# Fitting a minibinder to an Aquimarina DUF4440 protein

This site on the DUF4440 domain-containing protein from Aquimarina mixes methionines, phenylalanines and branched hydrophobic residues with charged and polar ones. A binder must cover the greasy surface without stranding polar groups away from water.

Target sequence: MKNYFLLLLLVTGSVFSQNANTLKKTALRDAKATSKASVDRNLSQMLKYTHPNIFDAFGQEQLMETMNDNFRTMDAQNIKVKKSKIEEVAELKKEGKEYRCLIKNTVEMDFSGRSVVIKGSLFGFYDSKKSQWYFVESNKLLDDPDTQKLFPNFKTDIEIPLDEHIAEN

Starting binder, 68 residues: SSFGSPFDLDANAEFIFFVLKEMVRRGDPPSEIVREAEATLSFLDSMPTDFPEMRAKAEAIRDAAKAQ

A model of the two together, with the target as the first chain:
């Protein structure tokens, strides 16, 4: 009797702890997947991690056209992604009824032989129904009017660092 | 703004402008600064969003380098 009660408590505690660890692991998985999709220009995979507020506002066709326009402009301007790396989940917490996270990333960009390293971040929103994260570039939530229209009254206690650009000689 | 793209046009504009500013800070040759400033302005012209402050700064950099 007591052994089964103790096993039940341990299982419950393990599930709660694993749930938090699982959230962090899935955040890394999905951040790496959307980063890879972007480097590979895999539009269907990029759409998979696009936040529903954005997806519902524009729909698949307009989002794919926007993504293709961006890639065409990068190609025309000789802008290349040399490397894209997900560094860490810097913070993960529940805000209101939603799990959110901050992902630190590093992107190495080349513009006609001139390299810049961008240390930035992704802001993650967890969809518990799909067991999946969606990501938005973190500073767009704070300072891009078009993004702010889709996330009205957005507030977070998660620290969003400023993007850092580092020239490489 | 570009939605759903990890390398959206706004981020690319800031990247290109950062490169231009670094060339000025380093004292790169004026002809190279003019070329980069013109590339920056061309990119901003292709944008659906207006960047009036960045445009004005890139124009000032171009004009200053042309005078050298």
């Amino acid at each position: 009797m007591k052994n089964y009660f103790l096993l039940l408590l341990l299982v419950t505690g393990s599930v709660f702890s694993q749930n938090a660890n699982t959230l962090k692991k899935t955040a890394l998985r999905d951040a790496k997947a959307t980063s890879k999709a972007s480097v590979d220009r895999n539009l269907s995979q990029m759409l998979k991690y696009t936040h529903p507020n954005i997806f519902d506002a524009f729909g698949q066709e307009q989002l794919m056209e926007t993504m293709n326009d961006n890639f065409r402009t990068m190609d025309a301007q000789n802008i290349k992604v040399k490397k894209s790396k997900i560094e860490e989940v810097a913070e993960l917490k529940k805000e209101g009824k939603e799990y959110r996270c901050l992902i630190k990333n590093t992107v190495e960009m080349d513009f006609s032989g001139r390299s810049v390293v961008i240390k930035g971040s992704l802001f993650g929103f967890y969809d518990s129904k799909k067991s999946q994260w969606y990501f938005v570039e973190s500073n767009k939530l704070l300072d891009d009017p078009d993004t702010q229209k889709l996330f009205p009254n957005f507030k977070t206690d998660i620290e969003i660092p400023l993007d850092e650009h580092i020239a490489e000689n | 703004s570009s939605f759903g793209s990890p390398f959206d046009l706004d981020a690319n504009a800031e990247f290109i402008f950062f490169v231009l500013k670094e060339m000025v800070r380093r004292g790169d040759p004026p002809s190279e600064i003019v070329r980069e400033a013109e590339a920056t302005l061309s990119f901003l012209d292709s944008m659906p969003t207006d960047f009036p402050e960045m445009r004005a700064k890139a124009e000032a950099i171009r004009d200053a380098a042309k005078a050298q």

Every structure here is modelled, and each effect on binding is a computed judgement of the interface rather than a measurement. Each round is compared with the working design, the best binder so far.

## Round 1: Asp10Gly + Glu14Leu + Glu36Asn

What does removing three acids from the binder's helices do?

Result: It gives a poorer predicted binder. Neither this variant nor the start is placed reliably on the target, so contacts cannot say why.

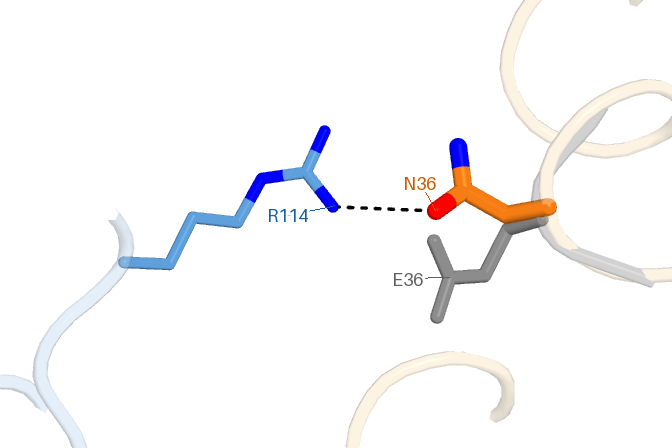
Glu36Asn near target Arg114, with the old binder laid onto the new pose (old side chain gray, new orange, target residues blue). These views use one predicted model apiece and draw its polar contacts as dashes; the discussion ignores those that don't recur across predictions.

## Round 2: Ser1Asp + Phe3Ile + Phe7Gln

What if the binder's N-terminal loop gains an acid and loses two rings?

Result: The variant is a poorer predicted binder. Its position on the target is too uncertain to interpret.

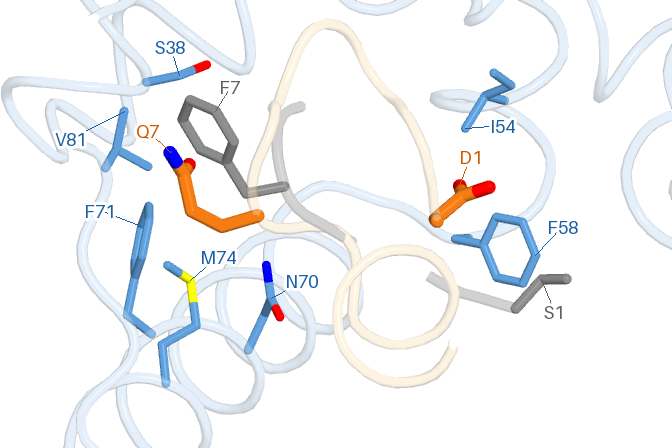
Phe7Gln and Ser1Asp, with target residues including Ser38, Phe58 and Phe71.

## Round 3: Ser42Arg

How does a long, positive side chain fare in helix 2?

Result: A poorer predicted binder follows, with no dependable contacts to explain it.

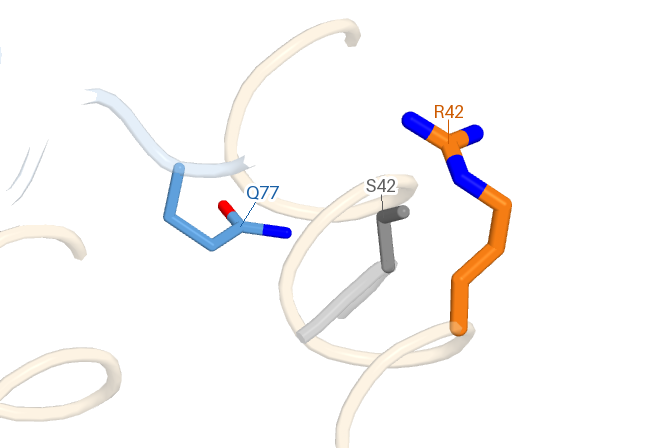
Ser42Arg beside target Gln77.

## Round 4: Leu9Val + Glu32Leu

What comes of shortening a helix 1 side chain and replacing a helix 2 acid?

Result: This pair makes a poorer predicted binder, and the docking remains unresolved.

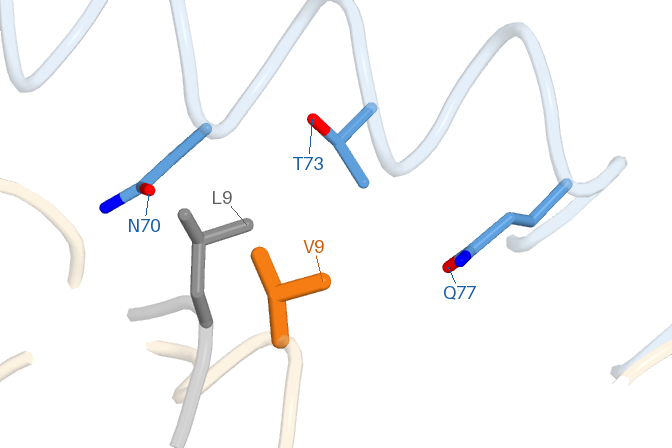
Leu9Val with target Asn70, Thr73 and Gln77.

## Round 5: Ser2His + Pro6Ser

What if the loop gains histidine and gives up proline?

Result: It is a poorer predicted binder, again without a settled placement. The start remains the working design.

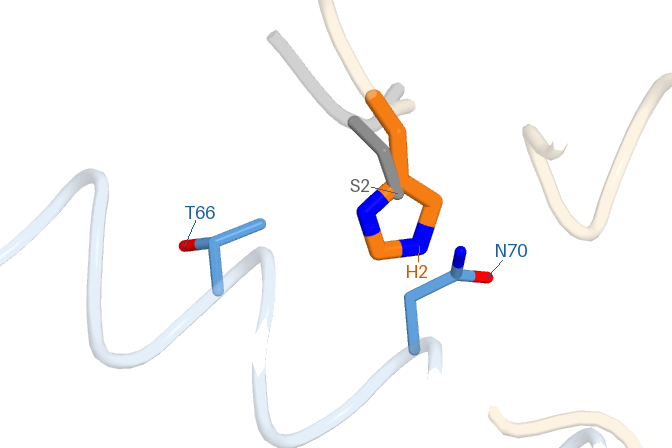
Ser2His with target Thr66 and Asn70.

## Round 6: Gly4Phe + Phe7Tyr

How does the loop take an extra ring and a hydroxyl?

Result: This is a better predicted binder, and both mutations carry forward. The complex now has a credible arrangement, with binder Phe4 against target Met46. Binder Tyr7 nestles among target Ser38, Met67, Phe71, Met74 and Val81. Its side chain hydrogen-bonds to the target's Ser38 backbone, and its own backbone to target Asn70. The rings plausibly anchor the loop, though their contributions cannot be separated.

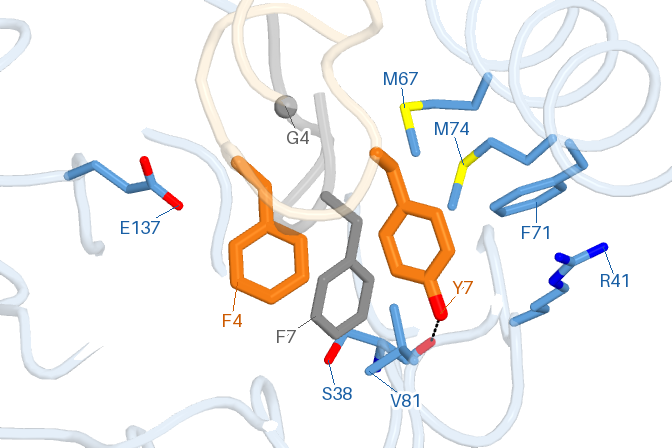
Phe7Tyr and Gly4Phe, with target residues including Ser38, Met67, Phe71 and Met74.

## Round 7: Phe43His

What does a smaller, polar ring do in helix 2?

Result: It yields a far poorer predicted binder. Binder Phe43 rests on target Gln77 and Ile79, whereas the histidine variant has no reliable placement, suggesting that this nonpolar contact helps seat the helix.

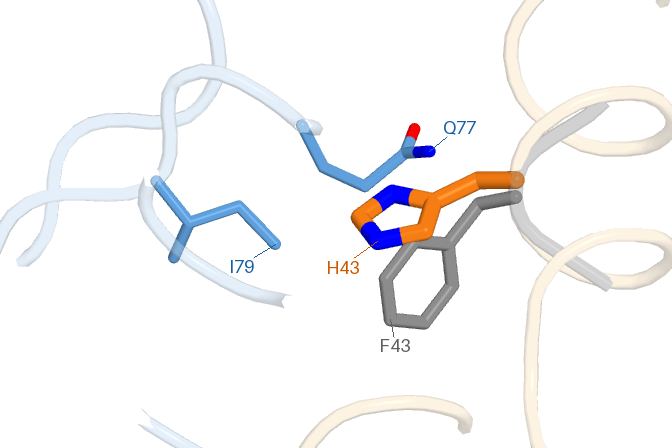
Phe43His laid onto the earlier design's pose, beside target Gln77 and Ile79.

## Round 8: Phe15Arg

What happens when arginine replaces a ring in helix 1?

Result: A far better predicted binder emerges and becomes the working design. Arginine keeps phenylalanine's contacts with target Met109, Phe111, Ile118 and His165, and adds a hydrogen bond to that histidine. Its long stem probably supplies the packing while its charged tip tolerates water.

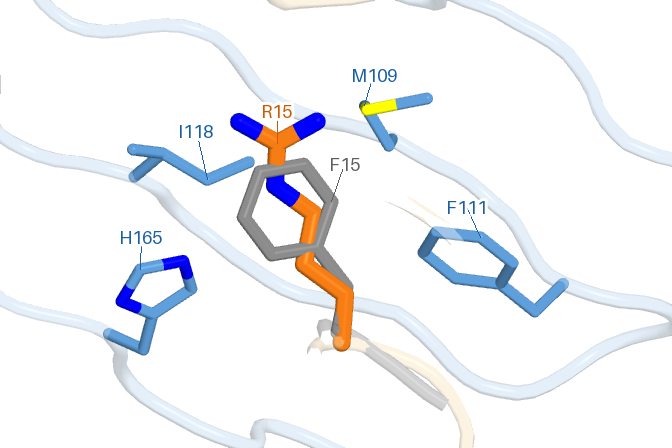
Phe15Arg with target Met109, Phe111, Ile118 and His165.

## Round 9: Ser5Gly + Val19Ile + Glu36Ile

What about a glycine in the loop and isoleucines in helices 1 and 2?

Result: Together they make a far better predicted binder, and all are kept. Binder Ile19 reaches target Phe111 and Val116 as well as Arg114, which valine already touches. Binder Ile36 trades a salt bridge to target Arg114 for packing, while Gly5 loses a backbone hydrogen bond to target Glu137. Elsewhere, binder Phe4 shifts from target Met46 to Leu63, and binder Ser2 hydrogen-bonds to target Asp144. Wider nonpolar coverage may explain the gain, but no mutation is tested alone.

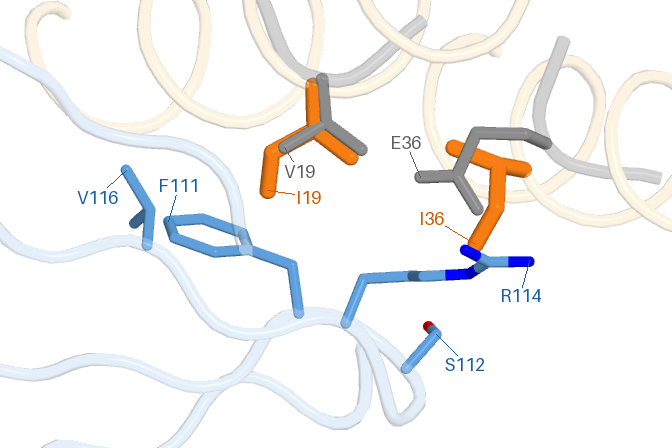
Val19Ile and Glu36Ile with target Phe111, Ser112, Arg114 and Val116.

## Round 10: Arg15His

How does histidine compare with arginine in helix 1?

Result: Histidine gives a poorer predicted binder. It hydrogen-bonds to target His165, which arginine no longer does in the working design, but loses target Met109 and Phe111. Since phenylalanine makes those contacts and also trails arginine, the position seems to favor reach and polarity together.

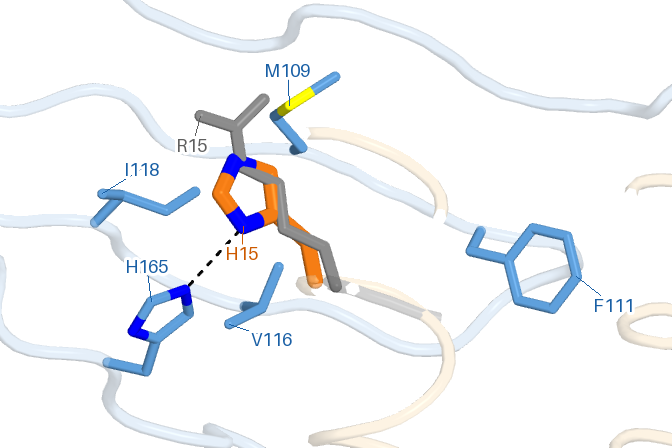
Arg15His with target residues including Met109, Phe111 and His165.

## Round 11: Asn12Leu + Ile36Trp

What does more hydrophobic bulk on helices 1 and 2 bring?

Result: The outcome is a far poorer predicted binder. Binder Leu12 adds target Met74 and Met109 to its Phe111 contact, and Trp36 spreads from target Arg114 onto Phe111 and Ser112. However, binder Leu9 loses target Met74, and binder Arg35 loses its hydrogen bond to the target's Ser112 backbone. The new side chains may displace their neighbours.

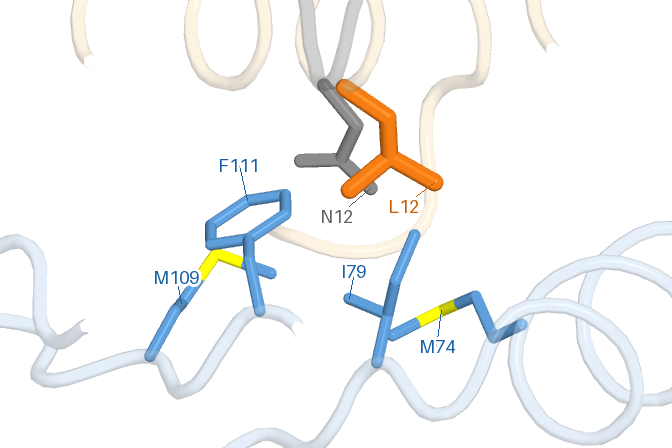
Asn12Leu with target Met74, Ile79, Met109 and Phe111.

## Round 12: Arg26Asn

What if a helix 1 arginine becomes a short amide?

Result: The variant is a comparable predicted binder and is not adopted. Arginine only grazes target Ala167 and Asn169, so losing that contact appears to cost little.

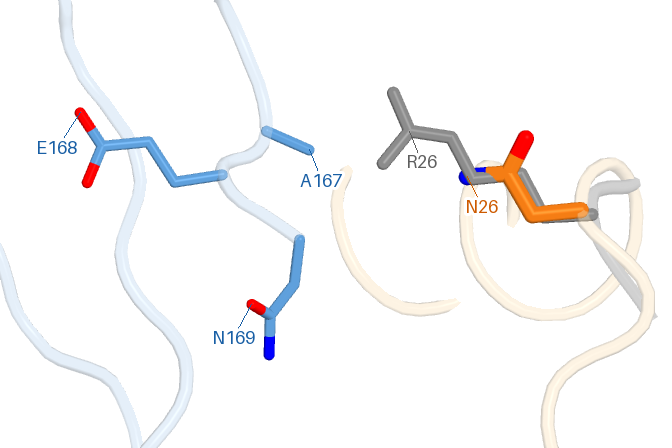
Arg26Asn near target Ala167, Glu168 and Asn169.

## Round 13: Asp8Asn + Ile16Ala + Arg26Gln

What follows from neutralizing two charges and trimming a helix 1 isoleucine?

Result: It is about as good a predicted binder, and the working design stays. Binder position 8, in the loop, loses its salt bridge to target Lys140 but also a like-charge approach to target Glu137, changes that may cancel. Binder Ala16 still meets target Phe111, and Gln26 just brushes target Asn169.

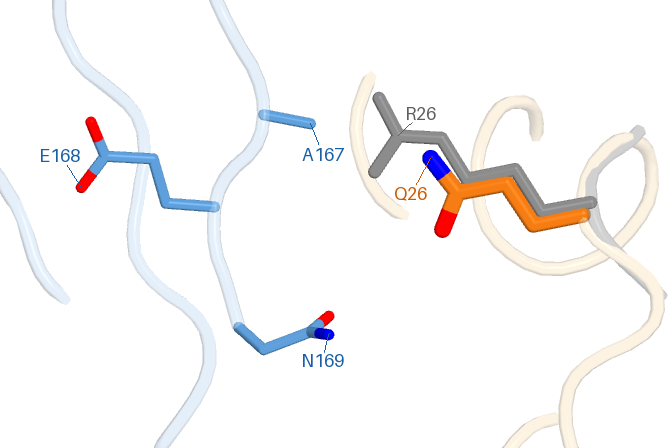
Arg26Gln near target Ala167, Glu168 and Asn169.

## Round 14: Asp8Gln + Asn12Trp

How do a loop glutamine and a helix 1 tryptophan fare?

Result: They produce a far poorer predicted binder. Binder Gln8 swaps the salt bridge to target Lys140 for a hydrogen bond to Glu137. Binder Trp12 leaves target Phe111 for Ile79, Val81 and Met109, while binder Ser2 and Phe3 lose contacts. Both hydrophobic replacements of Asn12 accompany large setbacks, hinting that a small polar residue fits best, though neither is isolated.

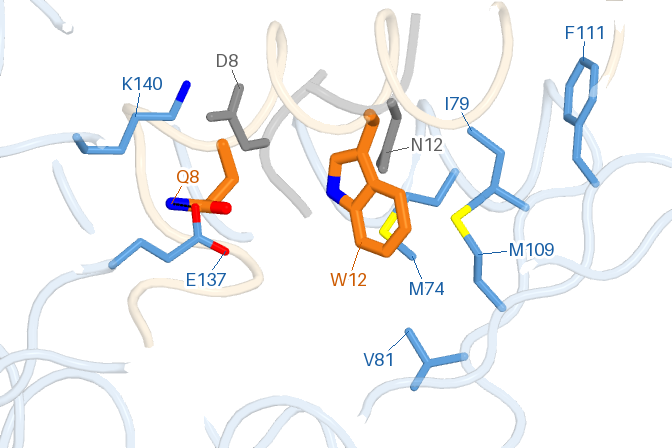
Asn12Trp and Asp8Gln, with target residues including Ile79, Met109, Glu137 and Lys140.

## Round 15: Phe18Tyr + Glu32Lys + Ser42Lys

What if helix 1 gains a hydroxyl and helix 2 two lysines?

Result: This makes a poorer predicted binder. Binder Lys32 puts a like charge beside target Arg114 where glutamate forms a salt bridge, and Lys42 loses serine's hydrogen bond to target Gln77. Binder Tyr18 bonds to the target's His165 backbone but loses Ile166. The charge reversal is a plausible, unproven cause.

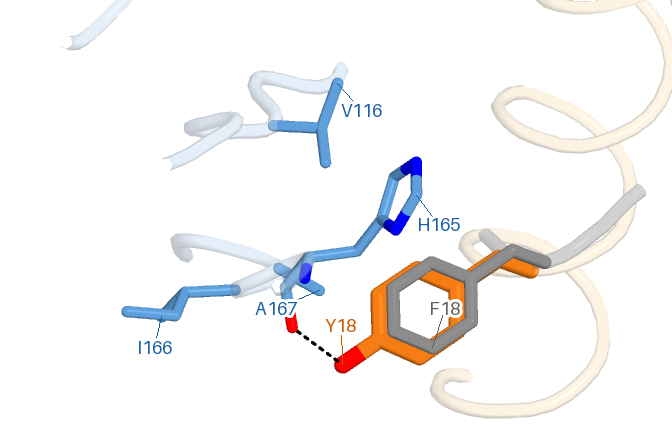
Phe18Tyr with target Val116, His165, Ile166 and Ala167.

## Round 16: Phe18Val

How does valine compare with this helix 1 ring?

Result: Valine leaves a poorer predicted binder. Binder Phe18 spans target Val116, His165, Ile166 and Ala167, while valine scarcely reaches His165 and is probably too short.

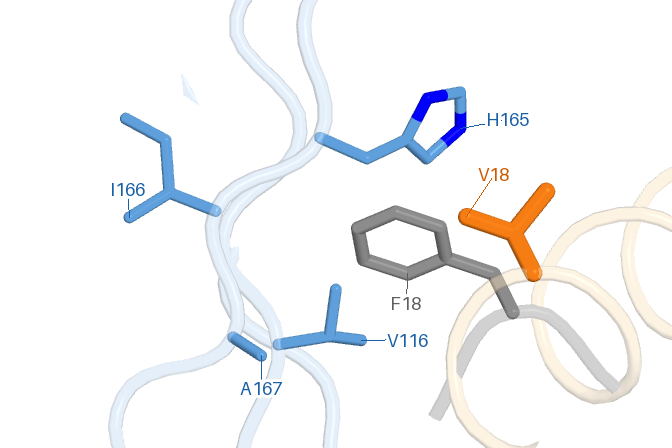
Phe18Val with target Val116, His165, Ile166 and Ala167.

## Round 17: Phe3Leu + Gly5Gln + Arg26Asn

What do two loop mutations do alongside asparagine in helix 1?

Result: A similar predicted binder results, and nothing is carried forward. Binder Leu3 keeps target Ile54 and gains Leu63 but gives up Phe58, Thr147 and Leu150. Binder Gln5 hydrogen-bonds to target Asn105 and lies against Glu137, perhaps compensating.

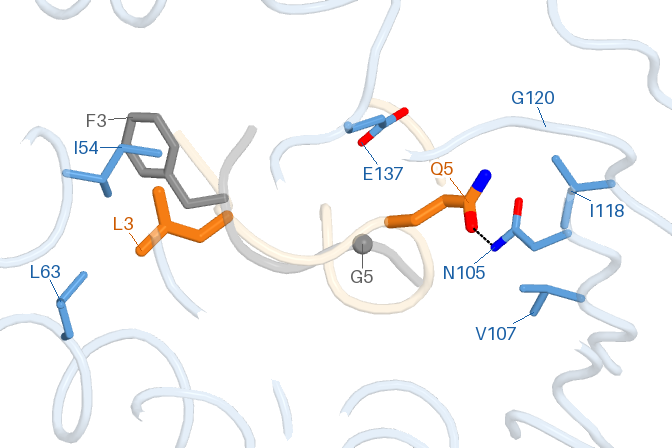
Phe3Leu and Gly5Gln, with target residues including Ile54, Leu63, Asn105 and Glu137.

## Gly4Phe + Ser5Gly + Phe7Tyr + Phe15Arg + Val19Ile + Glu36Ile

The working design from round 9 ranks best overall and is a far better predicted binder than the start, with a confidently modelled interface.

Final sequence: SSFFGPYDLDANAERIFFILKEMVRRGDPPSEIVRIAEATLSFLDSMPTDFPEMRAKAEAIRDAAKAQ

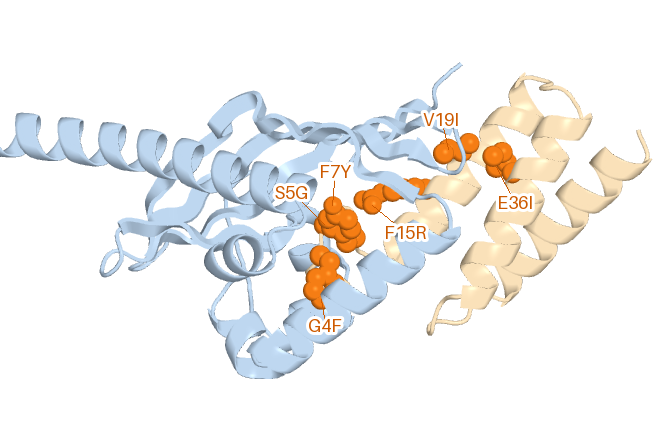
The final complex, with the target pale blue, the binder pale orange and side chains that differ from the start as orange spheres.

## What does this target want from a binder?

The predictions favor an aromatic binder loop, with Phe4 and Tyr7 against the target's methionine-rich helical surface and the tyrosine hydroxyl bonded to backbone. Over the target's strands, they favor a long, polar-tipped residue at binder position 15, phenylalanines at 18 and 43, and isoleucines at 19 and 36, the last two supported only as part of a group. Binder position 26 tolerates change.

The predictions disfavor histidine at binder positions 15 or 43 and a short side chain at 18. Less certainly, they argue against hydrophobic bulk at 12, and for keeping an acid at 32 opposite target Arg114.